A binder for this target has to settle on a surface built mostly from helices, where greasy side chains sit close to charged and polar ones. The greasy patches reward snug, water-excluding contact. The acids, bases and amides between them are costly to bury unless the binder offers a suitable partner. The chemical problem is therefore one of matching: apolar surface where the target is apolar, polar groups where it is polar, and no side chain too bulky or wrongly charged for its place.

The target is the TnpV protein from Clostridia, and the binder is a nanobody, a single antibody domain that makes contact through three loops, CDR1, CDR2 and CDR3. Nothing here was measured in a laboratory: structures and binding effects alike are computational predictions.

Target sequence: MKDEFISRVGLWGQRHYNFLKKNNPAVINVMRLNGTLEQYLTDLERNAQKMFELMTKQYAELGGITEELKAENQMEWVRQMNSIKARVIYVVNAELIYI

Starting nanobody: QVQLQESGGGLVQAGGSLRLSCTVSGRLSISSALGWFRQAAGKGREFVAAMNWSFDNTYHTDSVKGRFTISKDSAKNTMYLQMNSLKPEDTAVYYCAHGRRLTRLIPGGDADNWGQGTQVTVSS

A model of the two together, with the target as the first chain:
């Protein structure tokens, strides 16, 4: 199977790989032939996950979503964190994945 | 628009070192990449090295691996190519390049912006 390493790449890298296959397959073909594809997707996965984690933390801090809120009202904390994560996923997709 | 200015080229003996600089003006995004290409007389332009501007990932072509190191100084908006153990076959015009994403540089040199080039000549 081509690109067997894809099963070991996380969801960000897999999403980007599928985007490139659909929208610019020539890029994937050249990177496969010159041996850079696995490193590129592994690095993209790491970079996207780092951006997601950093932005989620920053947005939570700016929004006052604290361990105190979690202890006092765990359901509200989860709701707010899920909302933040959805916004951050949208940004990471726009800046790193669907490009 | 992104603009690129190379400096640091020159004449050096085989085994010597040079450091090239590329000063960037204009706006870069989180996905932006910068890199170095070179073109020897009578040959096509070839990939040397590239990096993400916002992350620490670097890529080097095999012939320079272990000898050349790409790096940056974000405060100075400057990218560098440290070239050690230079060989006569490294003689070329070196170009700084910008891509709005890394895949503009690595697969085939489809960069969005190019510098004007700086000559590196390695004598025996």
């Amino acid at each position: 199977m081509k690109d067997e390493f894809i099963s070991r790449v996380g969801l960000w890298g897999q999403r980007h790989y599928n985007f490139l296959k659909k929208n610019n397959p020539a890029v994937i073909n050249v990177m496969r032939l010159n041996g850079t594809l696995e490193q590129y997707l592994t690095d993209l996965e790491r970079n996207a996950q780092k951006m997601f984690e950093l932005m989620t933390k920053q947005y939570a801090e700016l929004g006052g979503i604290t361990e105190e809120l979690k202890a006092e009202n765990q359901m509200e904390w989860v709701r707010q964190m899920n909302s933040i994560k959805a916004r951050v996923i949208y940004v990471v997709n726009a800046e790193l994945i669907y490009i | 628009q992104v603009q690129l200015q190379e400096s640091g080229g020159g004449l050096v003996q085989a085994g010597g070192s040079l450091r090239l600089s590329c000063t960037v003006s204009g706006r870069l995004s989180i996905s932006s990449a910068l890199g170095w290409f070179r073109q020897a007389a009578g040959k096509g332009r070839e990939f040397v090295a590239a990096m993400n501007w916002s992350f620490d990932n670097t890529y080097h072509t095999d012939s320079v691996k272990g000898r050349f190191t790409i790096s940056k100084d974000s405060a100075k908006n400057t990218m560098y190519l440290q070239m050690n153990s230079l060989k006569p076959e490294d003689t070329a015009v070196y170009y700084c390049a910008h891509g709005r994403r890394l895949t503009r540089l690595i697969p085939g040199g489809d960069a969005d912006n190019w510098g004007q080039g700086t000559q590196v000549t390695v004598s025996s």

Residues are numbered sequentially along each chain. In the starting model, CDR1 placed I30 against the target's M51 and E95. In CDR2, F55 covered N47 and L96, N57 hydrogen-bonded to D43 and N47, the backbone of T58 hydrogen-bonded to Q39, and Y59 lay on Q39 while hydrogen-bonding to D43. CDR3 supplied a mostly apolar stretch: R101 on I99, L102 on Y40, T103 on V27 and Y40, I106 on T36, and P107 on V30 and M31.

The first mutant carried R101P, in CDR3. Its predicted binding was essentially unchanged, so the starting design remained the best design so far. R101 had rested on the target's I99, and P101 did the same. Neighboring R100 gained a salt bridge with the target's E95. The contact with I99 probably needed no positive charge, since a small apolar ring could take it over.

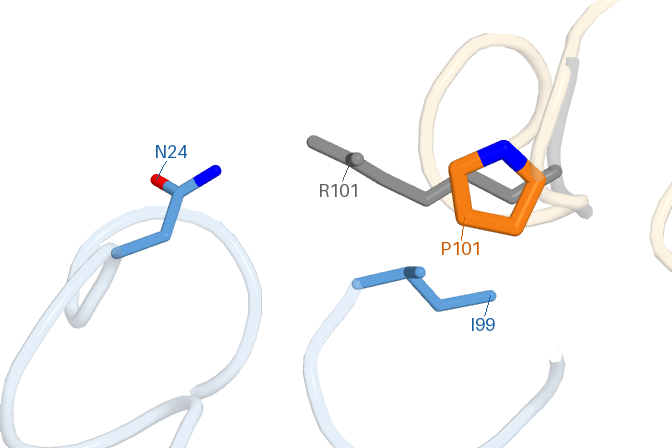
R101P in CDR3 beside the target's N24 and I99, with the old side chain in gray, the new one in orange and the target's residues in blue. In every panel, a dashed line is a polar contact in that particular model; some don't hold up in repeat predictions, and the text doesn't count them.

The next mutant combined Y59N in CDR2 with T103M in CDR3. Predicted affinity fell sharply, and neither substitution was kept. Y59 had lain on the target's Q39 and hydrogen-bonded to D43, while T103 had touched V27 and Y40. The model gave no reliable placement for either new side chain. Asparagine has no aromatic ring with which to cover Q39, which may have contributed, but the pair could not be separated here.

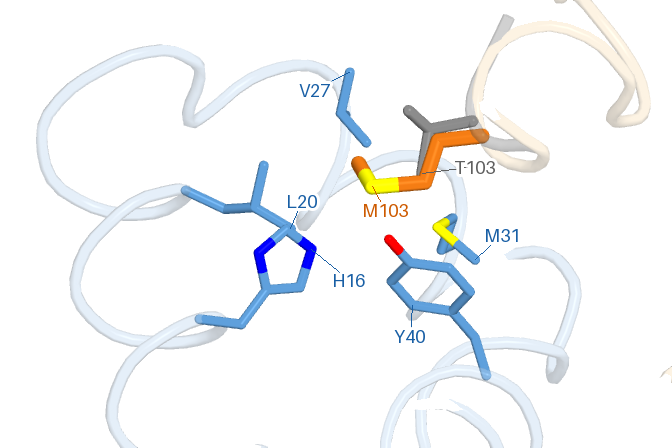
T103M laid onto the earlier design's pose, near the target's H16, L20, V27, M31 and Y40.

I30L, in CDR1, came next, and the predicted effect was negative. It was set aside. I30 had packed against both M51 and E95 of the target; L30 kept M51 but lost E95. The two side chains are equally greasy and equal in size, so the difference probably lay in shape, with the branch of isoleucine closer to the backbone.

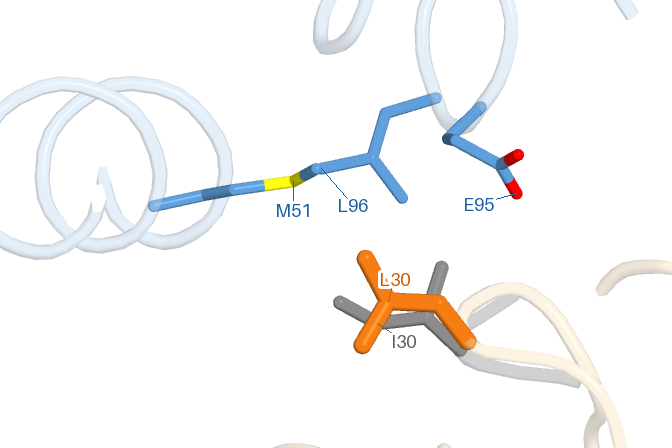
I30L in CDR1 facing the target's M51, E95 and L96.

The following mutant joined R101P to a second CDR3 substitution, P107S. Predicted binding was improved, and both substitutions were carried forward in a new best design so far. P101 again sat on the target's I99. At 107, contact moved from V30 and M31 to V27 and V30. T103 now also reached M31, and the backbone of I106 gained a hydrogen bond to N34. Because R101P alone had changed little, the gain probably depended on P107S, perhaps because serine is smaller and less rigid than proline. P107S was not tested by itself, however.

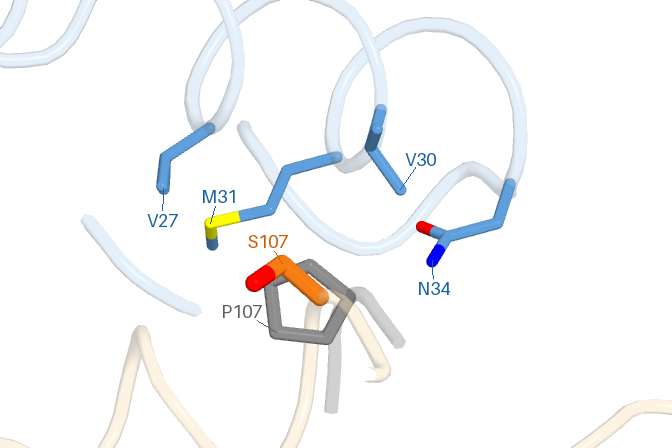
P107S in CDR3 near the target's V27, V30, M31 and N34.

N57K in CDR2 was then paired with I106F in CDR3. This mutant was predicted to be very harmful, and the best design so far stood. N57 had touched D43 and hydrogen-bonded to both D43 and N47; I106 had packed on M31 and Y40 of the target, with its backbone bonded to N34. Neither replacement could be placed with confidence. Phenylalanine is bulkier than isoleucine and lysine brings a charge, so either might have disturbed the fit, and this mutant could not say which.

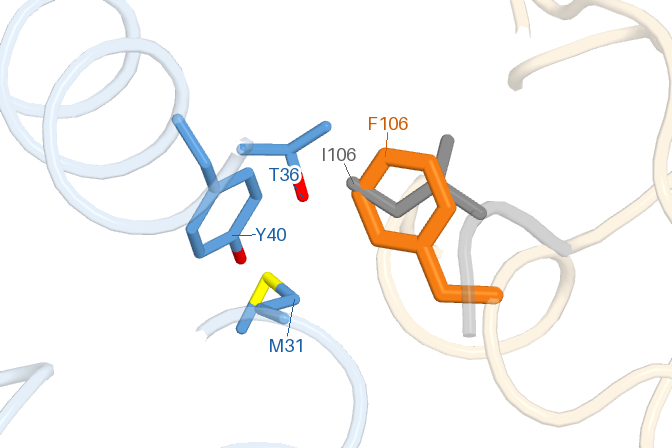
I106F in CDR3 beside the target's M31, T36 and Y40.

F55M, in CDR2, gave lower predicted affinity and was not adopted. The phenylalanine had spanned the target's N47 and L96, whereas M55 kept only N47. Methionine is apolar too, but it lacks a flat aromatic ring, and that may be why it covered this patch less fully.

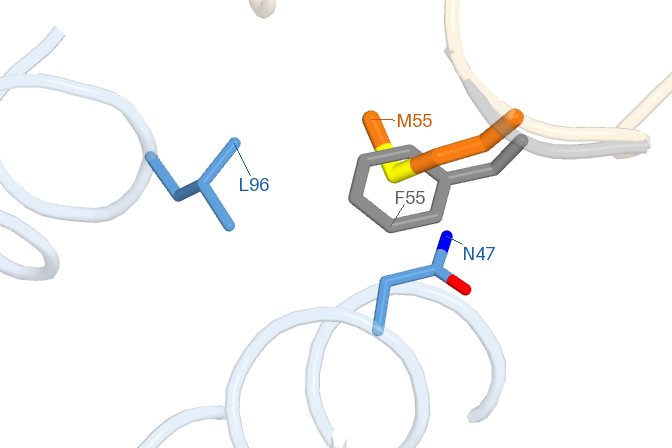
F55M in CDR2 against the target's N47 and L96.

Two CDR2 substitutions, N57H and Y59W, were made together in the next mutant. Predicted binding was greatly reduced, so N57 and Y59 both stayed. In the best design so far, N57 hydrogen-bonded to D43 and N47, and Y59 packed on Q39 and Y40 while also bonding to D43. The new side chains had no dependable modelled position. Both are larger than the ones they replaced, and crowding is a plausible cause, but the harm could not be assigned to one or the other.

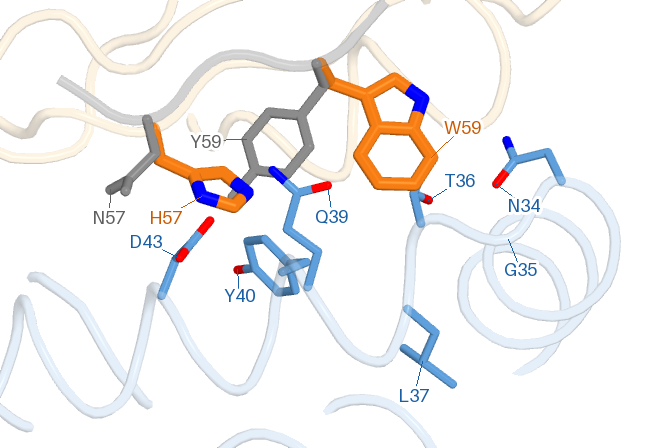
Y59W and N57H laid onto the earlier design's pose, with the target's N34, G35, T36, L37, Q39, Y40 and D43.

N57L tested the same CDR2 position alone. The predicted effect was strongly negative, and N57 was retained. That asparagine had hydrogen-bonded to D43 and N47 of the target and lain against D43. Where L57 settled was uncertain in the model. Leucine cannot form side-chain hydrogen bonds, so it probably left these polar neighbors without a partner.

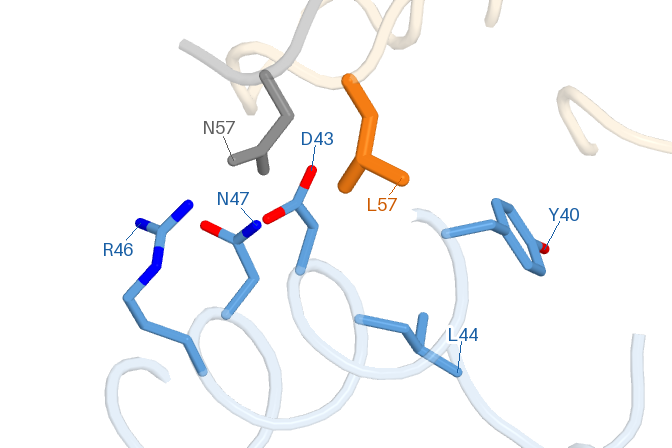
N57L in CDR2 surrounded by the target's Y40, D43, L44, R46 and N47.

The substitution I106L, in CDR3, was predicted to be helpful, and L106 entered the best design so far. The listed contacts were the same before and after: packing on the target's M31 and Y40, with a backbone hydrogen bond to N34. They therefore do not explain the gain. Leucine and isoleucine match in size and greasiness, so a small difference in how the side chain filled the space is possible, though unproven.

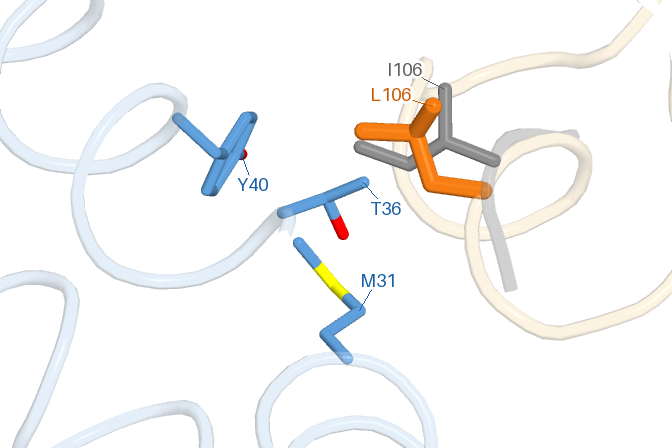
I106L in CDR3 beside the target's M31, T36 and Y40.

I30K returned to CDR1, and predicted affinity was lower; I30 was kept. The isoleucine had packed on the target's M51 and E95, but K30 held no lasting contact with the target. One might have hoped for an attraction between lysine and the acid E95, yet none appeared in the model. A charged side chain was probably a poor substitute for a greasy one next to M51.

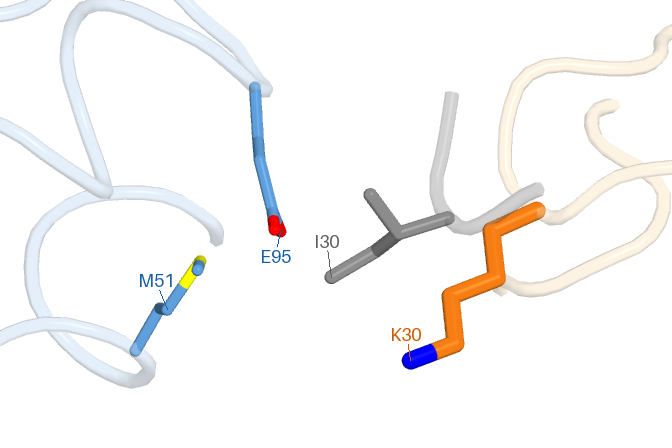
I30K in CDR1 near the target's M51 and E95.

With N57R, in CDR2, predicted affinity dropped steeply, and the substitution was rejected. N57 had touched D43 and hydrogen-bonded to N47 of the target. R57 stayed on D43 and even formed a salt bridge with it, but it lost the bond to N47 and brought its positive charge close to R46. The backbone hydrogen bond from T58 to Q39 disappeared as well. Repulsion between like charges probably offset some of the new attraction.

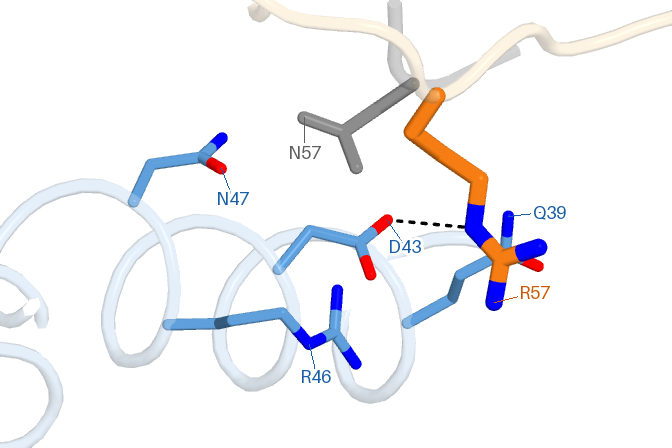
N57R in CDR2 among the target's Q39, D43, R46 and N47.

Y59F took away only the hydroxyl group of the CDR2 tyrosine. The mutant was predicted to be harmless, neither better nor worse to any clear degree, and Y59 was left in place. The tyrosine had packed on the target's Q39 and Y40 and hydrogen-bonded to D43. F59 lost that bond but kept both packing contacts and added T36. The aromatic ring therefore seemed to matter more than the hydroxyl.

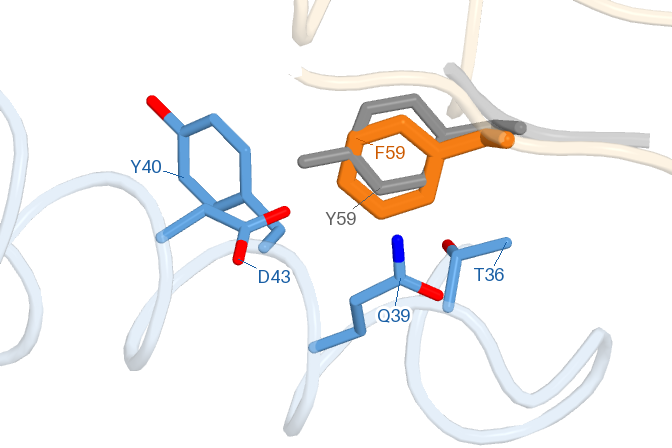
Y59F in CDR2 beside the target's T36, Q39, Y40 and D43.

N57K was next tried without any partner. Predicted binding was again much reduced, and N57 remained. K57 still touched the target's D43, but the hydrogen bond to N47 was gone and the new positive charge lay near R46, an unfavorable pairing that may explain part of the loss. This single substitution was enough to cause a large drop, so the earlier mutant with N57K and I106F says little about phenylalanine at 106.

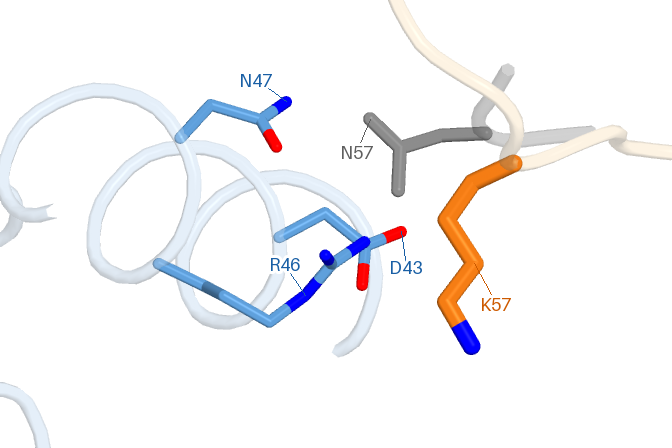
N57K in CDR2 near the target's D43, R46 and N47.

L102S and S107N, both in CDR3, were introduced together. The result was a far lower predicted affinity, and neither was carried forward. L102 had packed on the target's Y40, and S107 on V27 and V30. The model could not settle either replacement. Serine is too small and polar to replace leucine's greasy cover over Y40, which probably hurt, but the share due to S107N is unknown.

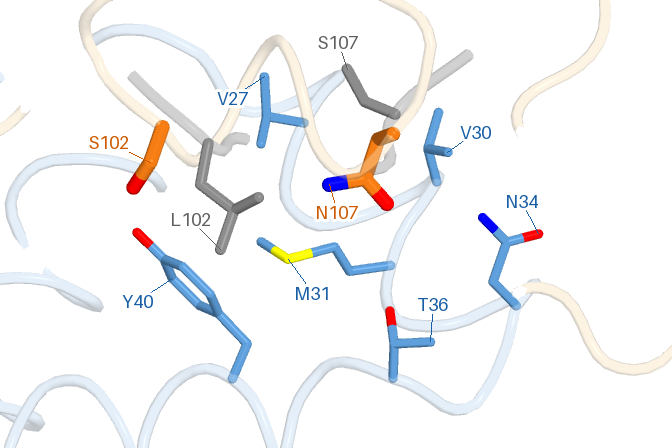
S107N and L102S in CDR3 near the target's V27, V30, M31, N34, T36 and Y40.

Another CDR3 pair, P101S with S107P, followed. Predicted binding was reduced, and P101 and S107 were kept. S101 still rested on the target's I99. P107, by contrast, made only slight contact with V30 and N34, where S107 had packed on V27 and V30. T103 lost M31, and the backbone of L106 lost its hydrogen bond to N34. These losses suggest that proline at 107 fitted this loop less well, although the two substitutions were not separated.

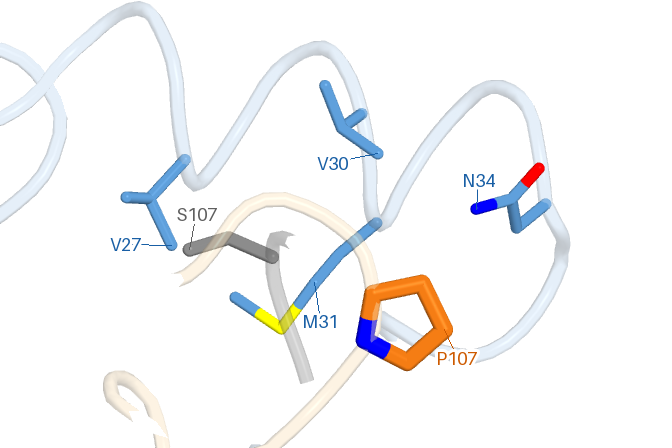
S107P in CDR3 beside the target's V27, V30, M31 and N34.

Y59S replaced the CDR2 tyrosine with a much smaller side chain. Predicted affinity fell a long way, and Y59 stayed. Its packing on the target's Q39 and Y40 and its bond to D43 had no confident counterpart in the mutant. Serine keeps a hydroxyl but has no ring. Since Y59F had been tolerated, the missing ring was the likelier cause.

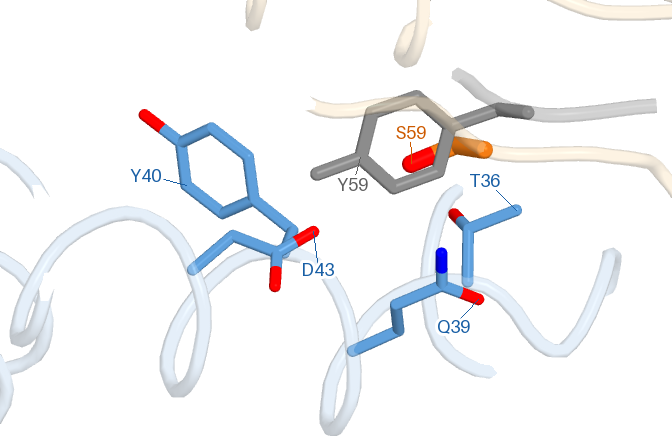
Y59S in CDR2 facing the target's T36, Q39, Y40 and D43.

T103M was now examined alone in CDR3. It was predicted to be harmful, though less severely than when paired with Y59N, and T103 was kept. The threonine had touched V27, M31 and Y40 of the target; M103 kept all three and added L20. More contact did not bring stronger predicted binding. A longer, more flexible side chain may have cost more to hold in place than it returned.

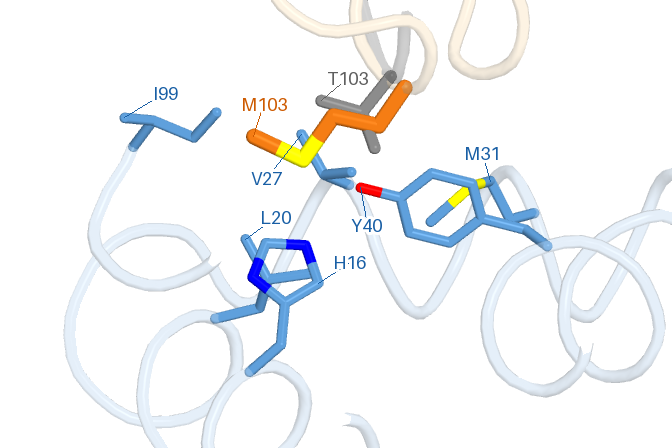
T103M in CDR3 among the target's H16, L20, V27, M31, Y40 and I99.

The last mutant carried D56G, in CDR2. Predicted binding was improved, and G56 joined the best design so far. Neither D56 nor G56 made a lasting contact with the target, so the contacts do not account for the gain. The substitution removed a side chain and its negative charge, but whether either change was responsible remains open.

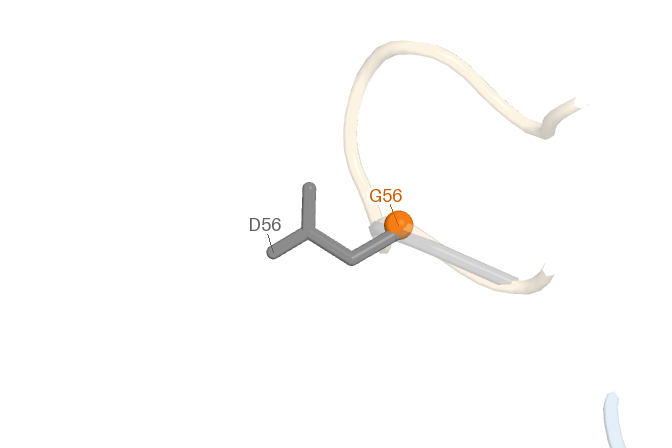
D56G in CDR2, where no target residue lies close enough to be drawn.

The overall best design thus combined R101P, P107S, I106L and D56G, and its predicted affinity was far higher than that of the starting nanobody.

Final nanobody: QVQLQESGGGLVQAGGSLRLSCTVSGRLSISSALGWFRQAAGKGREFVAAMNWSFGNTYHTDSVKGRFTISKDSAKNTMYLQMNSLKPEDTAVYYCAHGRPLTRLLSGGDADNWGQGTQVTVSS

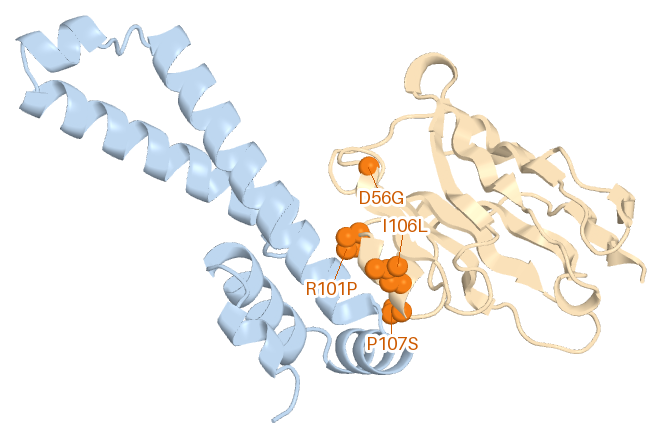
The whole final complex, with the target in pale blue, the binder in pale orange and the side chains that differ from the start shown as orange spheres.

Taken together, the predictions favored a binder that matched this surface patch by patch. At N57, they favored a neutral, polar asparagine that could hydrogen-bond to N47 beside D43. Leucine, lysine and arginine were each strongly unfavorable there, and even a salt bridge to D43 did not rescue arginine. At Y59, they favored an aromatic ring over Q39 and Y40: phenylalanine served about as well, serine did not, and tryptophan was seen only alongside N57H.

Smaller but consistent preferences appeared at the edge of the site. I30 suited M51 and E95 better than leucine or lysine, and F55 covered N47 and L96 better than methionine. In CDR3, the predictions favored a compact threonine at 103, and leucine over isoleucine at 106. Serine at 107 looked preferable to proline, but that rests on paired substitutions. Position 101 accepted arginine or proline against I99, while L102 was changed only in a pair, so its greasy contact with Y40 is best preserved with that doubt in mind. G56 was favored without touching the target.

What the predictions advised against was adding positive charge near R46, trading the ring at 59 for a small polar group, and counting extra contacts as a gain in themselves.